An isoleucine on a β-strand of the target, elongation factor 1-beta from the TACK group of archaea, sat amid a cluster of aromatic and aliphatic side chains from the starting nanobody. All structures and effects described here came from computational prediction, and none was measured.

Target sequence: MSKVLIRIRILPTETSVDLKELASRISTALKGIADVIRTVEEPIAFGLSALIVDLVMDEREGGTYDIEQTLSSVDGIGELDIVRVSLLSGA

Starting nanobody: QVQLQESGGGLVQTGGSLRLSCKASGRTSSIFVMAWSRQAPGKQREFVASIILKYGVPYYSGSVKGRFTVSRDNAKETVYLQMNDLKPEDSAVYYCAARPTGYNIDDPGNYDYWGRGTQVTVSS

This is the structural model for those sequences.
Amino acid sequence: MSKVLIRIRILPTETSVDLKELASRISTALKGIADVIRTVEEPIAFGLSALIVDLVMDEREGGTYDIEQTLSSVDGIGELDIVRVSLLSGA
Amino acid sequence: QVQLQESGGGLVQTGGSLRLSCKASGRTSSIFVMAWSRQAPGKQREFVASIILKYGVPYYSGSVKGRFTVSRDNAKETVYLQMNDLKPEDSAVYYCAARPTGYNIDDPGNYDYWGRGTQVTVSS
């Protein structure tokens, strides 16, 4: 089964959202679906940062849709963009 | 408790290449990320490259992207840094580091285990 690396960009609903807690909620929500391998905070403006989240999952039809649907219920996510999808070529 | 040991440093001319190695030993099953940082005299330690051990996914600082390649050999519990097209600005002590999670891995301050470092000197 081929693996894919997916990069998503998440804007919180407001500047008061704790990004470390949001990252934890995202990882928990994706358990069993995808493995979150890297999360970084990217400053956008005064007091506001995005989360850049890299995750790995099995390549399958509807995979990015499943990510979006699963994260749609996570409290604190304002916007979610799929930035990049790439195949992992191996080890 | 994890021990990290770097090797492969030395003196090289501008445009040359070196390959660094970092062997992990001890309780290595908890390590998720291994990384390379460097520190030149009078400067702060800076992130160079990291690799997610489970999947082999690499990340690079902008200053080395395209010239350096990080890789892993999980069977040997070793990561490598292949440094090509070396410049005098790359001269530094290179440190290997390790940690159990992938949150904010670009910050050298977030790593739990460190090697003693290996000197790389690039002559003009």

Residues are numbered sequentially along each chain, without an antibody numbering scheme. The isoleucine was target I37, surrounded by binder F32 from CDR1 and I52, Y55 and V57 from CDR2. CDR3 ran along the same target strand past R38, T39 and E41, and reached a helix carrying K20 and A23. All mutations were in the binder, and the starting design was the first lead.

## Mutant 1: positions 55 and 102

With Y to I at position 55 and G to D at position 102, the mutant was predicted to be a far worse binder than the current lead. In CDR2, Y55 had lain against target K3, I37, V56 and L88 and hydrogen-bonded to D35. In CDR3, G102 had paired with the backbone of target T39. Isoleucine lacks the ring and hydroxyl, and aspartate restricts the backbone more than glycine, so either could have hurt. The mutant could not be placed reliably on the target.

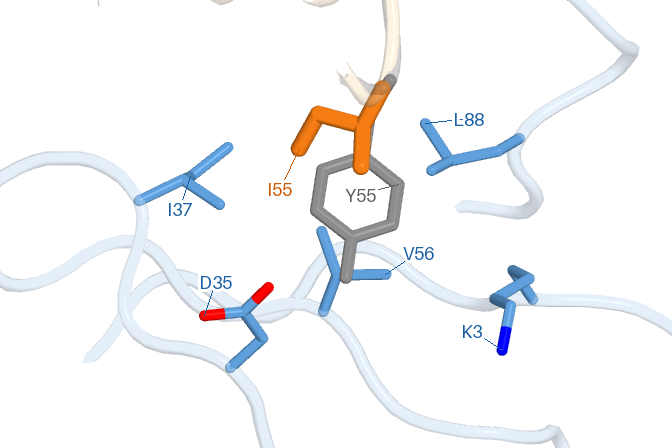
Y to I at position 55, laid onto the lead's pose, with the old side chain gray, the new one orange, and target K3, D35, I37, V56 and L88 blue. Throughout, dashed lines are the polar contacts of just the one model drawn; the discussion ignores those that don't recur across predictions.

## Mutant 2: positions 57 and 59

Two changes were made to CDR2: V to T at position 57 and Y to F at position 59. The predicted outcome for binding was a large decline. T57 kept valine's contact with target I37 but lost L88. F59 rested on target I37 and R38, without the hydroxyl that had bonded to D54. Although both swaps roughly preserved shape, each gave up a contact suited to the original chemistry.

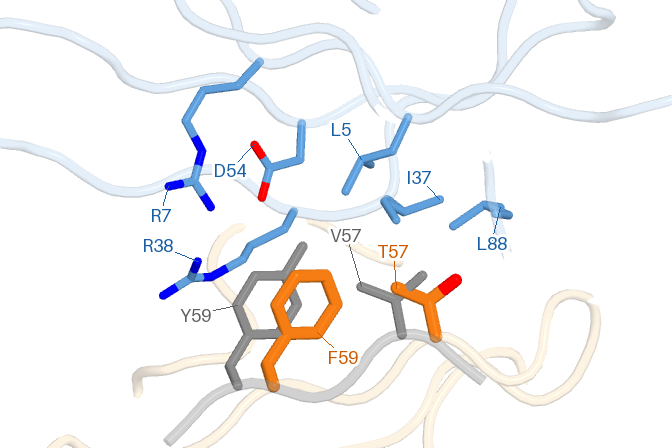
V to T at position 57 and Y to F at position 59, with target I37, R38, D54 and L88.

## Mutant 3: positions 32 and 59

When the binder carried F to I at position 32 and Y to Q at position 59, its predicted affinity fell steeply. The mutations removed the ring that had covered target I37 from CDR1 and the ring that had met target R38 and D54 from CDR2. Lost aromatic packing was a plausible cause, but no dependable binding geometry emerged to check it against.

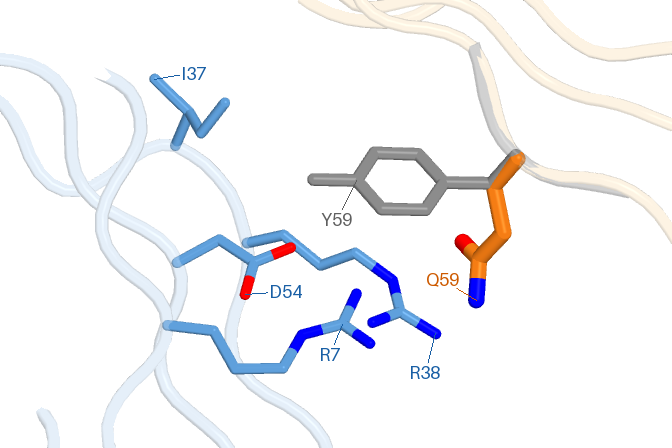
Y to Q at position 59, laid onto the lead's pose beside target R7, I37, R38 and D54.

## Mutant 4: positions 55 and 105

As far as predicted binding went, Y to G at position 55 with I to W at position 105 was highly detrimental. Glycine left no side chain to cover target I37, V56 and L88, while tryptophan put a bulky ring where binder I105 had leaned on target R38. A gap in one place and crowding in the other were both possible, though the modelled complex was too uncertain to show either.

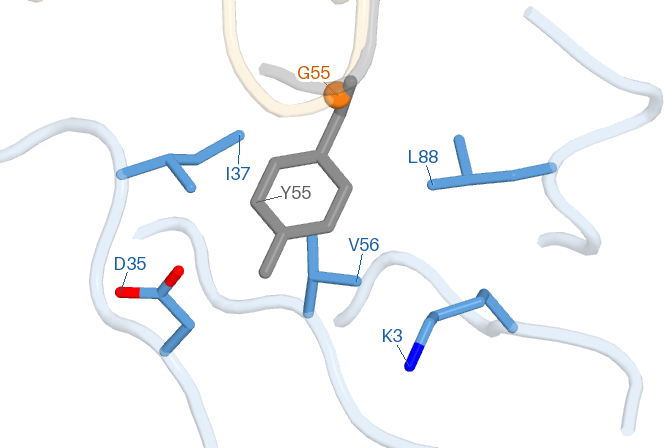
Y to G at position 55, overlaid on the lead's pose with target K3, D35, I37, V56 and L88.

## Mutant 5: positions 55 and 105

The mutant with Y to S at position 55 and I to A at position 105 was modelled as a much poorer binder than the current lead. Serine kept a hydroxyl, but was probably too short to replace tyrosine against target D35 and the nearby hydrophobic patch. Alanine trimmed the side chain that had touched target R38. Again, the binder's placement was unreliable.

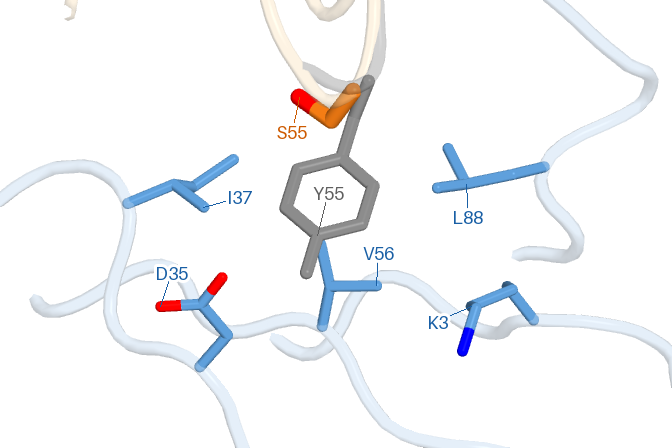
Y to S at position 55, overlaid on the lead's pose with target K3, D35, I37, V56 and L88.

## Mutant 6: positions 55 and 103

Two tyrosines were changed: Y to T at position 55 and Y to K at position 103. The computed outcome was a sharp decline in binding. Binder Y103 had spanned target K20, A23, T39 and E41, with a hydrogen bond to E41. Lysine might have been attracted by E41 or repelled by K20, and threonine offered far less packing surface than Y55. Without a trustworthy complex, the new contacts remained unknown.

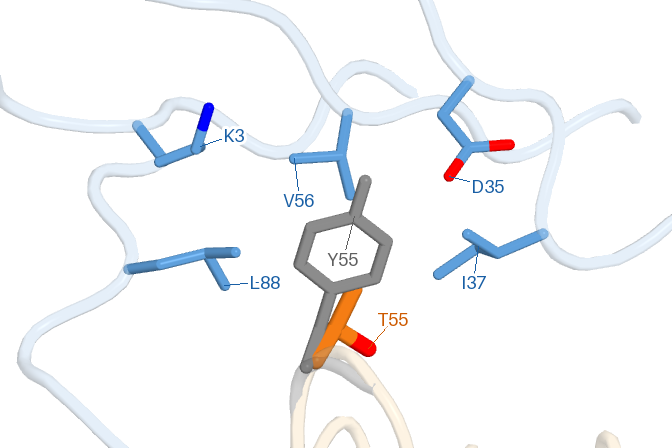
Y to T at position 55, laid onto the lead's pose near target K3, D35, I37, V56 and L88.

## Mutant 7: positions 56 and 59

With G to Y at position 56 and Y to R at position 59, the binder's expected affinity dropped a long way. Neither residue at position 56 made a lasting contact. R59 still lay against target R38, but lost the hydrogen bond to D54 and brought positive charge close to R7 and R38, which suggested repulsion. Binder Y55 also lost touch with target K3.

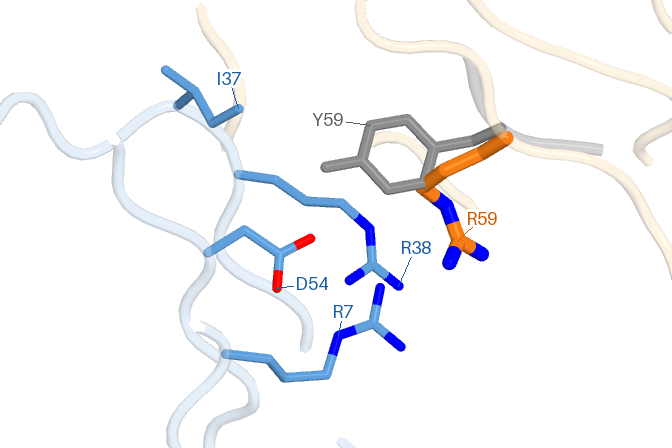
Y to R at position 59, with target R7, I37, R38 and D54.

## Mutant 8: positions 57 and 106

For modelled binding, V to F at position 57 with D to G at position 106 was strongly detrimental. The larger F57 kept target L88 and reached L5, but came off I37. In CDR3, glycine removed the salt bridge from D106 to target R38. Either loss along the target strand could have contributed.

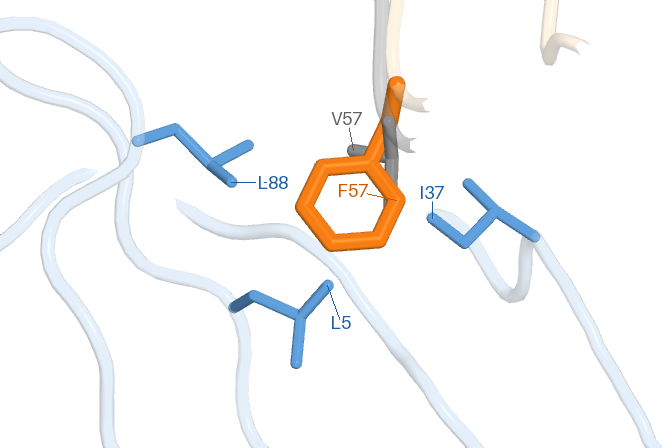
V to F at position 57, with target L5, I37 and L88.

## Mutant 9: positions 32 and 103

The mutant carrying F to Y at position 32 and Y to R at position 103 was predicted to be a worse binder than the current lead. Y32 met target I37 as phenylalanine had. R103 only grazed target T39, giving up tyrosine's contacts with K20, A23 and E41, which made it the likelier cause. Binder N104 also lost its bond to the backbone of target E41, and binder Y55 its contact with target K3.

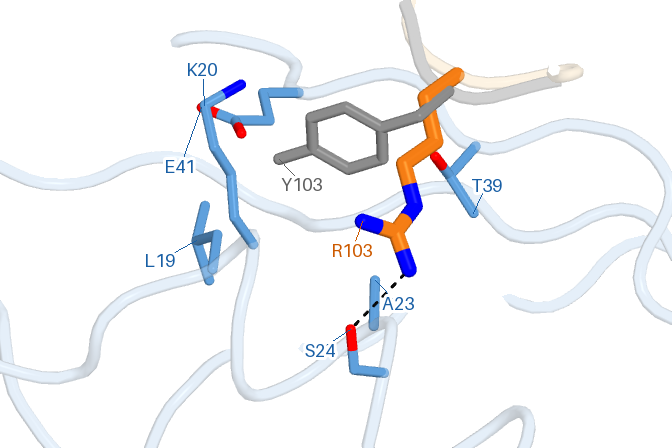
Y to R at position 103, with target K20, A23, T39 and E41.

## Mutant 10: positions 52 and 99

The binder received I to P at position 52 and R to M at position 99. The predicted outcome for binding was an improvement. P52 sat against target I37 as isoleucine had, and position 99 in CDR3 made no consistent contact before or after. Binder Y55 lost target K3. These contacts did not explain the gain. Both mutations were carried forward into the current lead.

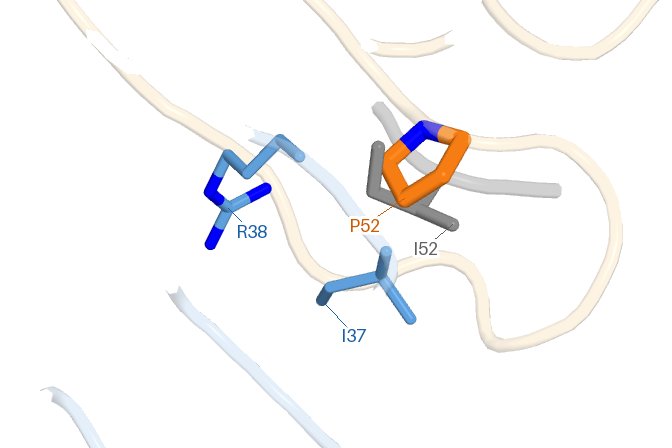
I to P at position 52, with target I37 and R38.

## Mutant 11: positions 58 and 104

When the binder carried P to G at position 58 and N to D at position 104, its predicted affinity held about steady. G58 lost a backbone-mediated hydrogen bond with target R38. D104 kept asparagine's bonds to target T39 and the E41 backbone, although its charge now lay near that glutamate, and binder G102 gained a bond to T39. The preserved backbone pairing may explain the tolerance. Neither mutation was kept.

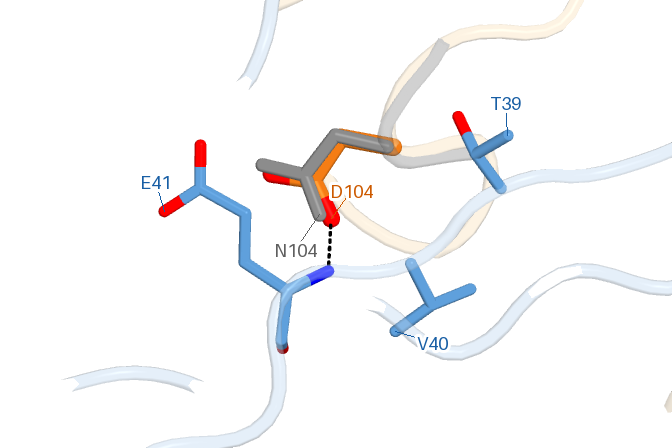
N to D at position 104, with target T39, V40 and E41.

## Mutant 12: positions 59 and 103

In terms of computed binding, Y to F at position 59 with Y to R at position 103 was detrimental. In this lead, Y59 lay on target R38 and V40 with no bond to D54, while F59 met I37, R38 and D54. R103 touched target A23 and S24 but lost tyrosine's hydrogen bonds to E41 and the K20 backbone. Binder N104 also lost its bond to the target E41 backbone. A new salt bridge from binder D107 to target K20 apparently did not compensate.

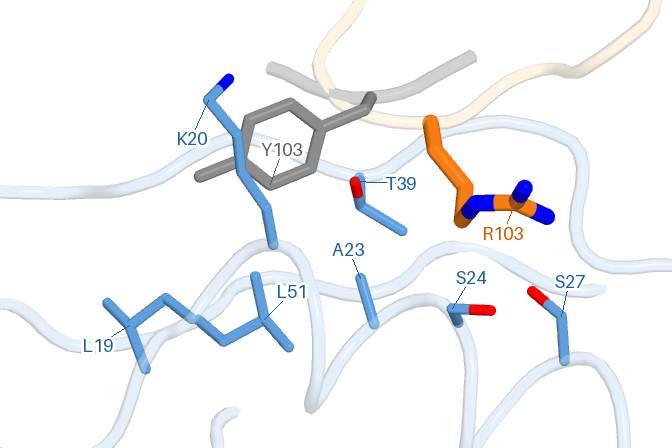
Y to R at position 103, with target L19, K20, A23, S24 and T39.

## Mutant 13: positions 52 and 103

With P to I at position 52 and Y to I at position 103, the mutant was predicted to be a better binder than the current lead. Position 52 returned to its original residue, still against target I37. I103 settled on A23 and S24 of the target helix and left E41. Binder N104 traded its bond to the E41 backbone for bonds to the side chains of target T39 and E41, and binder N110 gained one to target K20.

Arginine had reached the same helix residues in mutant 12, so that contact did not guarantee a gain. Compact isoleucine may have let its neighbours fit better, though the reversion could also have contributed. This mutant became the current lead.

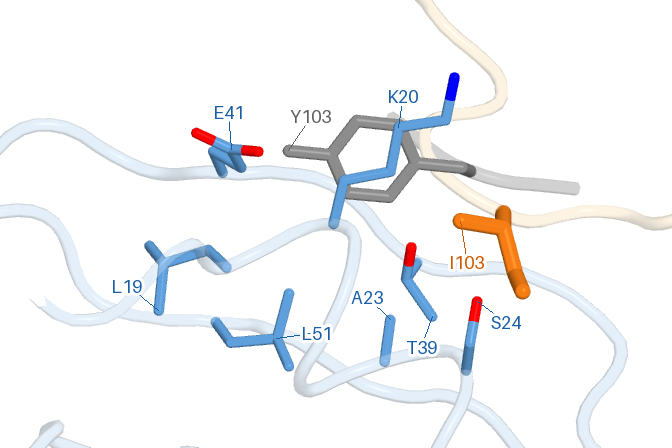
Y to I at position 103, with target K20, A23, S24, T39 and E41.

## Mutant 14: positions 59 and 103

Two acids were introduced: Y to E at position 59 and I to E at position 103. The modelled outcome was a large decline in binding. E59 formed salt bridges with target R7 and R38, and E103 with target K20. However, the former contacts with target D54, A23 and S24 disappeared, and binder N104 lost its bonds to the T39 and E41 side chains while regaining the E41 backbone. Charge pairing probably failed to repay the lost packing and the cost of stripping water from the carboxylates.

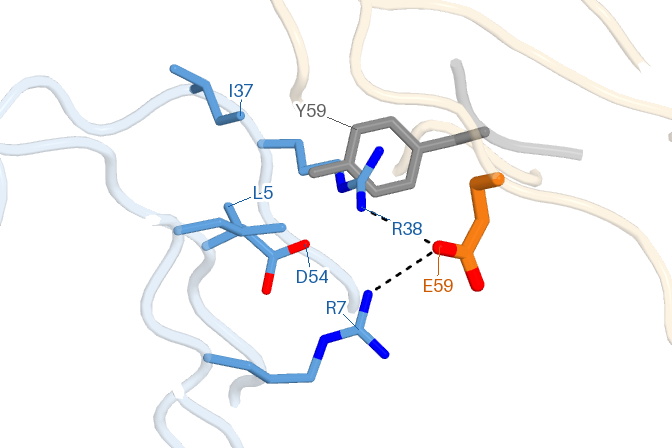
Y to E at position 59, with target R7, I37, R38 and D54.

## Mutant 15: positions 59 and 104

Given Y to K at position 59 and N to Y at position 104, the binder's predicted affinity fell sharply. K59 put a positive charge beside target R38 and no longer bonded to D54. Y104 reached target K20 and still bonded to T39 and E41, but the backbone-to-backbone bonds from binder positions 102, 104 and 105 to T39 were gone. The ring may have pried CDR3 out of its pairing with the strand, adding to any repulsion at position 59.

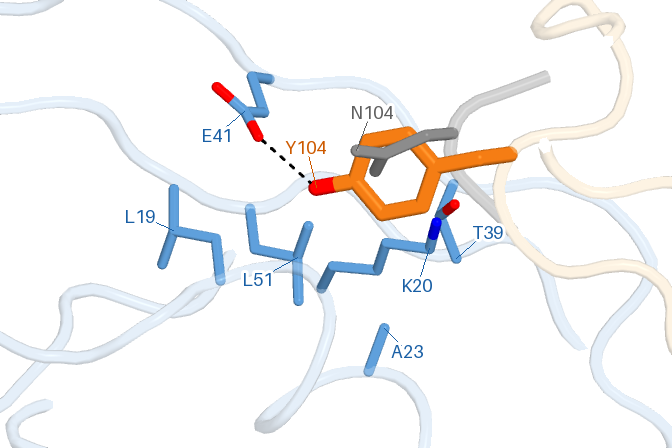
N to Y at position 104, with target K20, A23, T39 and E41.

## Mutant 16: positions 55 and 59

As far as expected binding went, Y to F at position 55 with Y to T at position 59 was very detrimental. F55 still covered target I37, V56 and L88, but lost both packing and hydrogen bonding with D35. The short T59 bonded to target R38 in place of tyrosine's packing there and its bond to D54. The result suggested that covering the hydrophobic patch was insufficient without the tyrosines' other contacts.

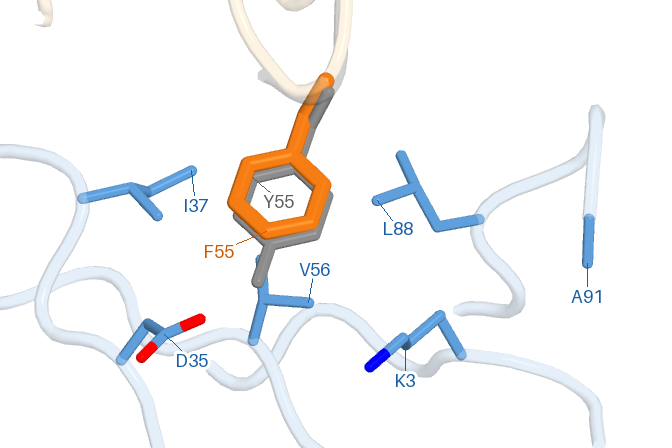
Y to F at position 55, with target D35, I37, V56 and L88.

## Mutant 17: positions 102 and 103

The mutant with G to L at position 102 and I to T at position 103 was computed to be a far weaker binder than the current lead. Leucine added bulk where glycine had approached the backbone of target T39, and threonine offered less nonpolar surface to target A23. As with aspartate at position 102, no convincing complex was obtained, so crowding at the strand remained a guess.

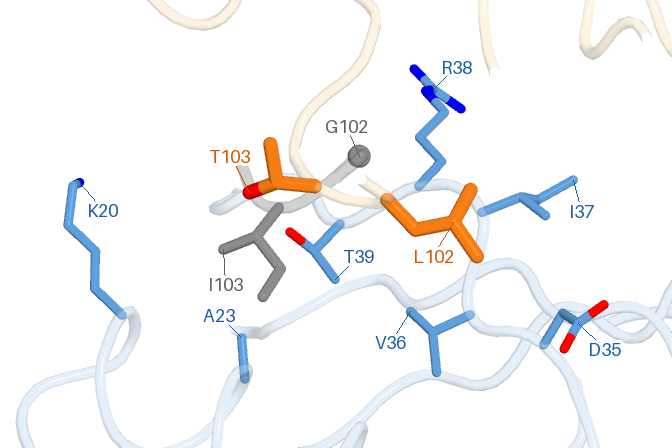
G to L at position 102 and I to T at position 103, with target K20, A23, I37, R38 and T39.

## Mutant 18: positions 59 and 105

Two side chains were enlarged: Y to W at position 59 and I to W at position 105. The predicted outcome for binding was a steep decline. Both original residues had pressed against target R38, and I105 had also paired with the backbone of target T39. There may have been too little room around the arginine for the indole rings, although the binder's position was too uncertain to tell.

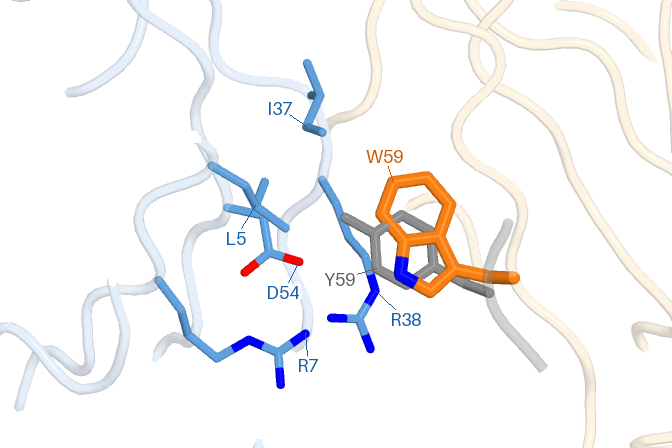
Y to W at position 59, with target L5, R7, I37, R38 and D54.

## Mutant 19: positions 106 and 110

When the binder carried D to E at position 106 and N to E at position 110, its predicted affinity rose. In the current lead, D106 touched target V40 but no longer made its original salt bridge to R38. Glutamate, one methylene longer, managed both. E110 replaced a hydrogen bond to target K20 with packing and a salt bridge. Unlike the acids in mutant 14, these replaced residues that were already polar, plausibly adding attraction without sacrificing hydrophobic contact. Both mutations were kept.

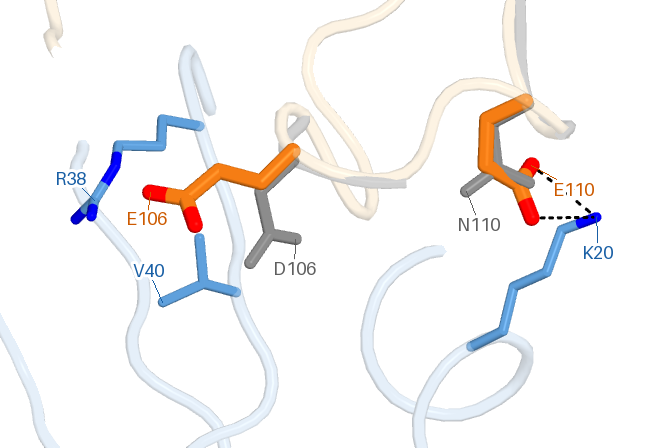
D to E at position 106 and N to E at position 110, with target K20, R38 and V40.

## The final design

Mutant 19 was the best design overall, with a confidently modelled interface and far better predicted binding than the start. Its net mutations were all in CDR3: R to M at position 99, Y to I at position 103, D to E at position 106 and N to E at position 110.

Final sequence: QVQLQESGGGLVQTGGSLRLSCKASGRTSSIFVMAWSRQAPGKQREFVASIILKYGVPYYSGSVKGRFTVSRDNAKETVYLQMNDLKPEDSAVYYCAAMPTGINIEDPGEYDYWGRGTQVTVSS

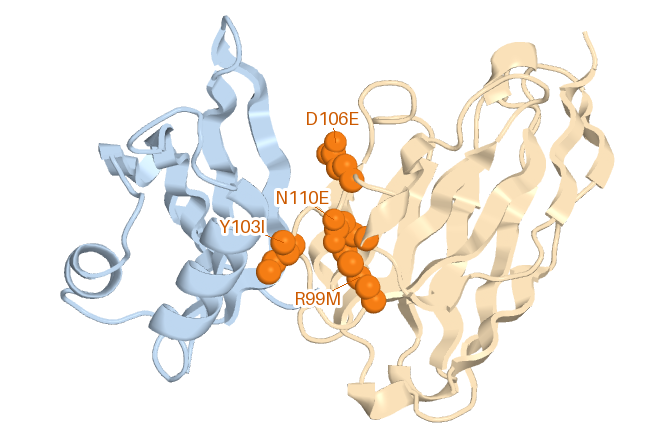
The whole final complex, with the target pale blue, the binder pale orange, and side chains that differ from the start as orange spheres.

## What the target wanted

Mutations always came in pairs, so preferences at single positions are inferences. The predictions favored a hydrophobic cluster of binder F32, I52, Y55 and V57 around target I37, with binder K54 paired to target D35. Tyrosine suited positions 55 and 59, supplying rings for packing and hydroxyls for target D35 and D54. Every mutant that replaced either tyrosine fared worse.

In CDR3, the predictions favored backbone pairing with target T39, supported by glycine at 102, a small polar residue at 104 and isoleucine at 105. The best design added isoleucine at 103 against the target helix and glutamates at 106 and 110 facing target R38 and K20. Methionine at 99 was retained with no evident role in contact.

The changes to avoid, according to the predictions, were positive charge at 59 near target R7 and R38, added bulk at 102, 104 or 105, and salt bridges gained at the expense of well-packed side chains.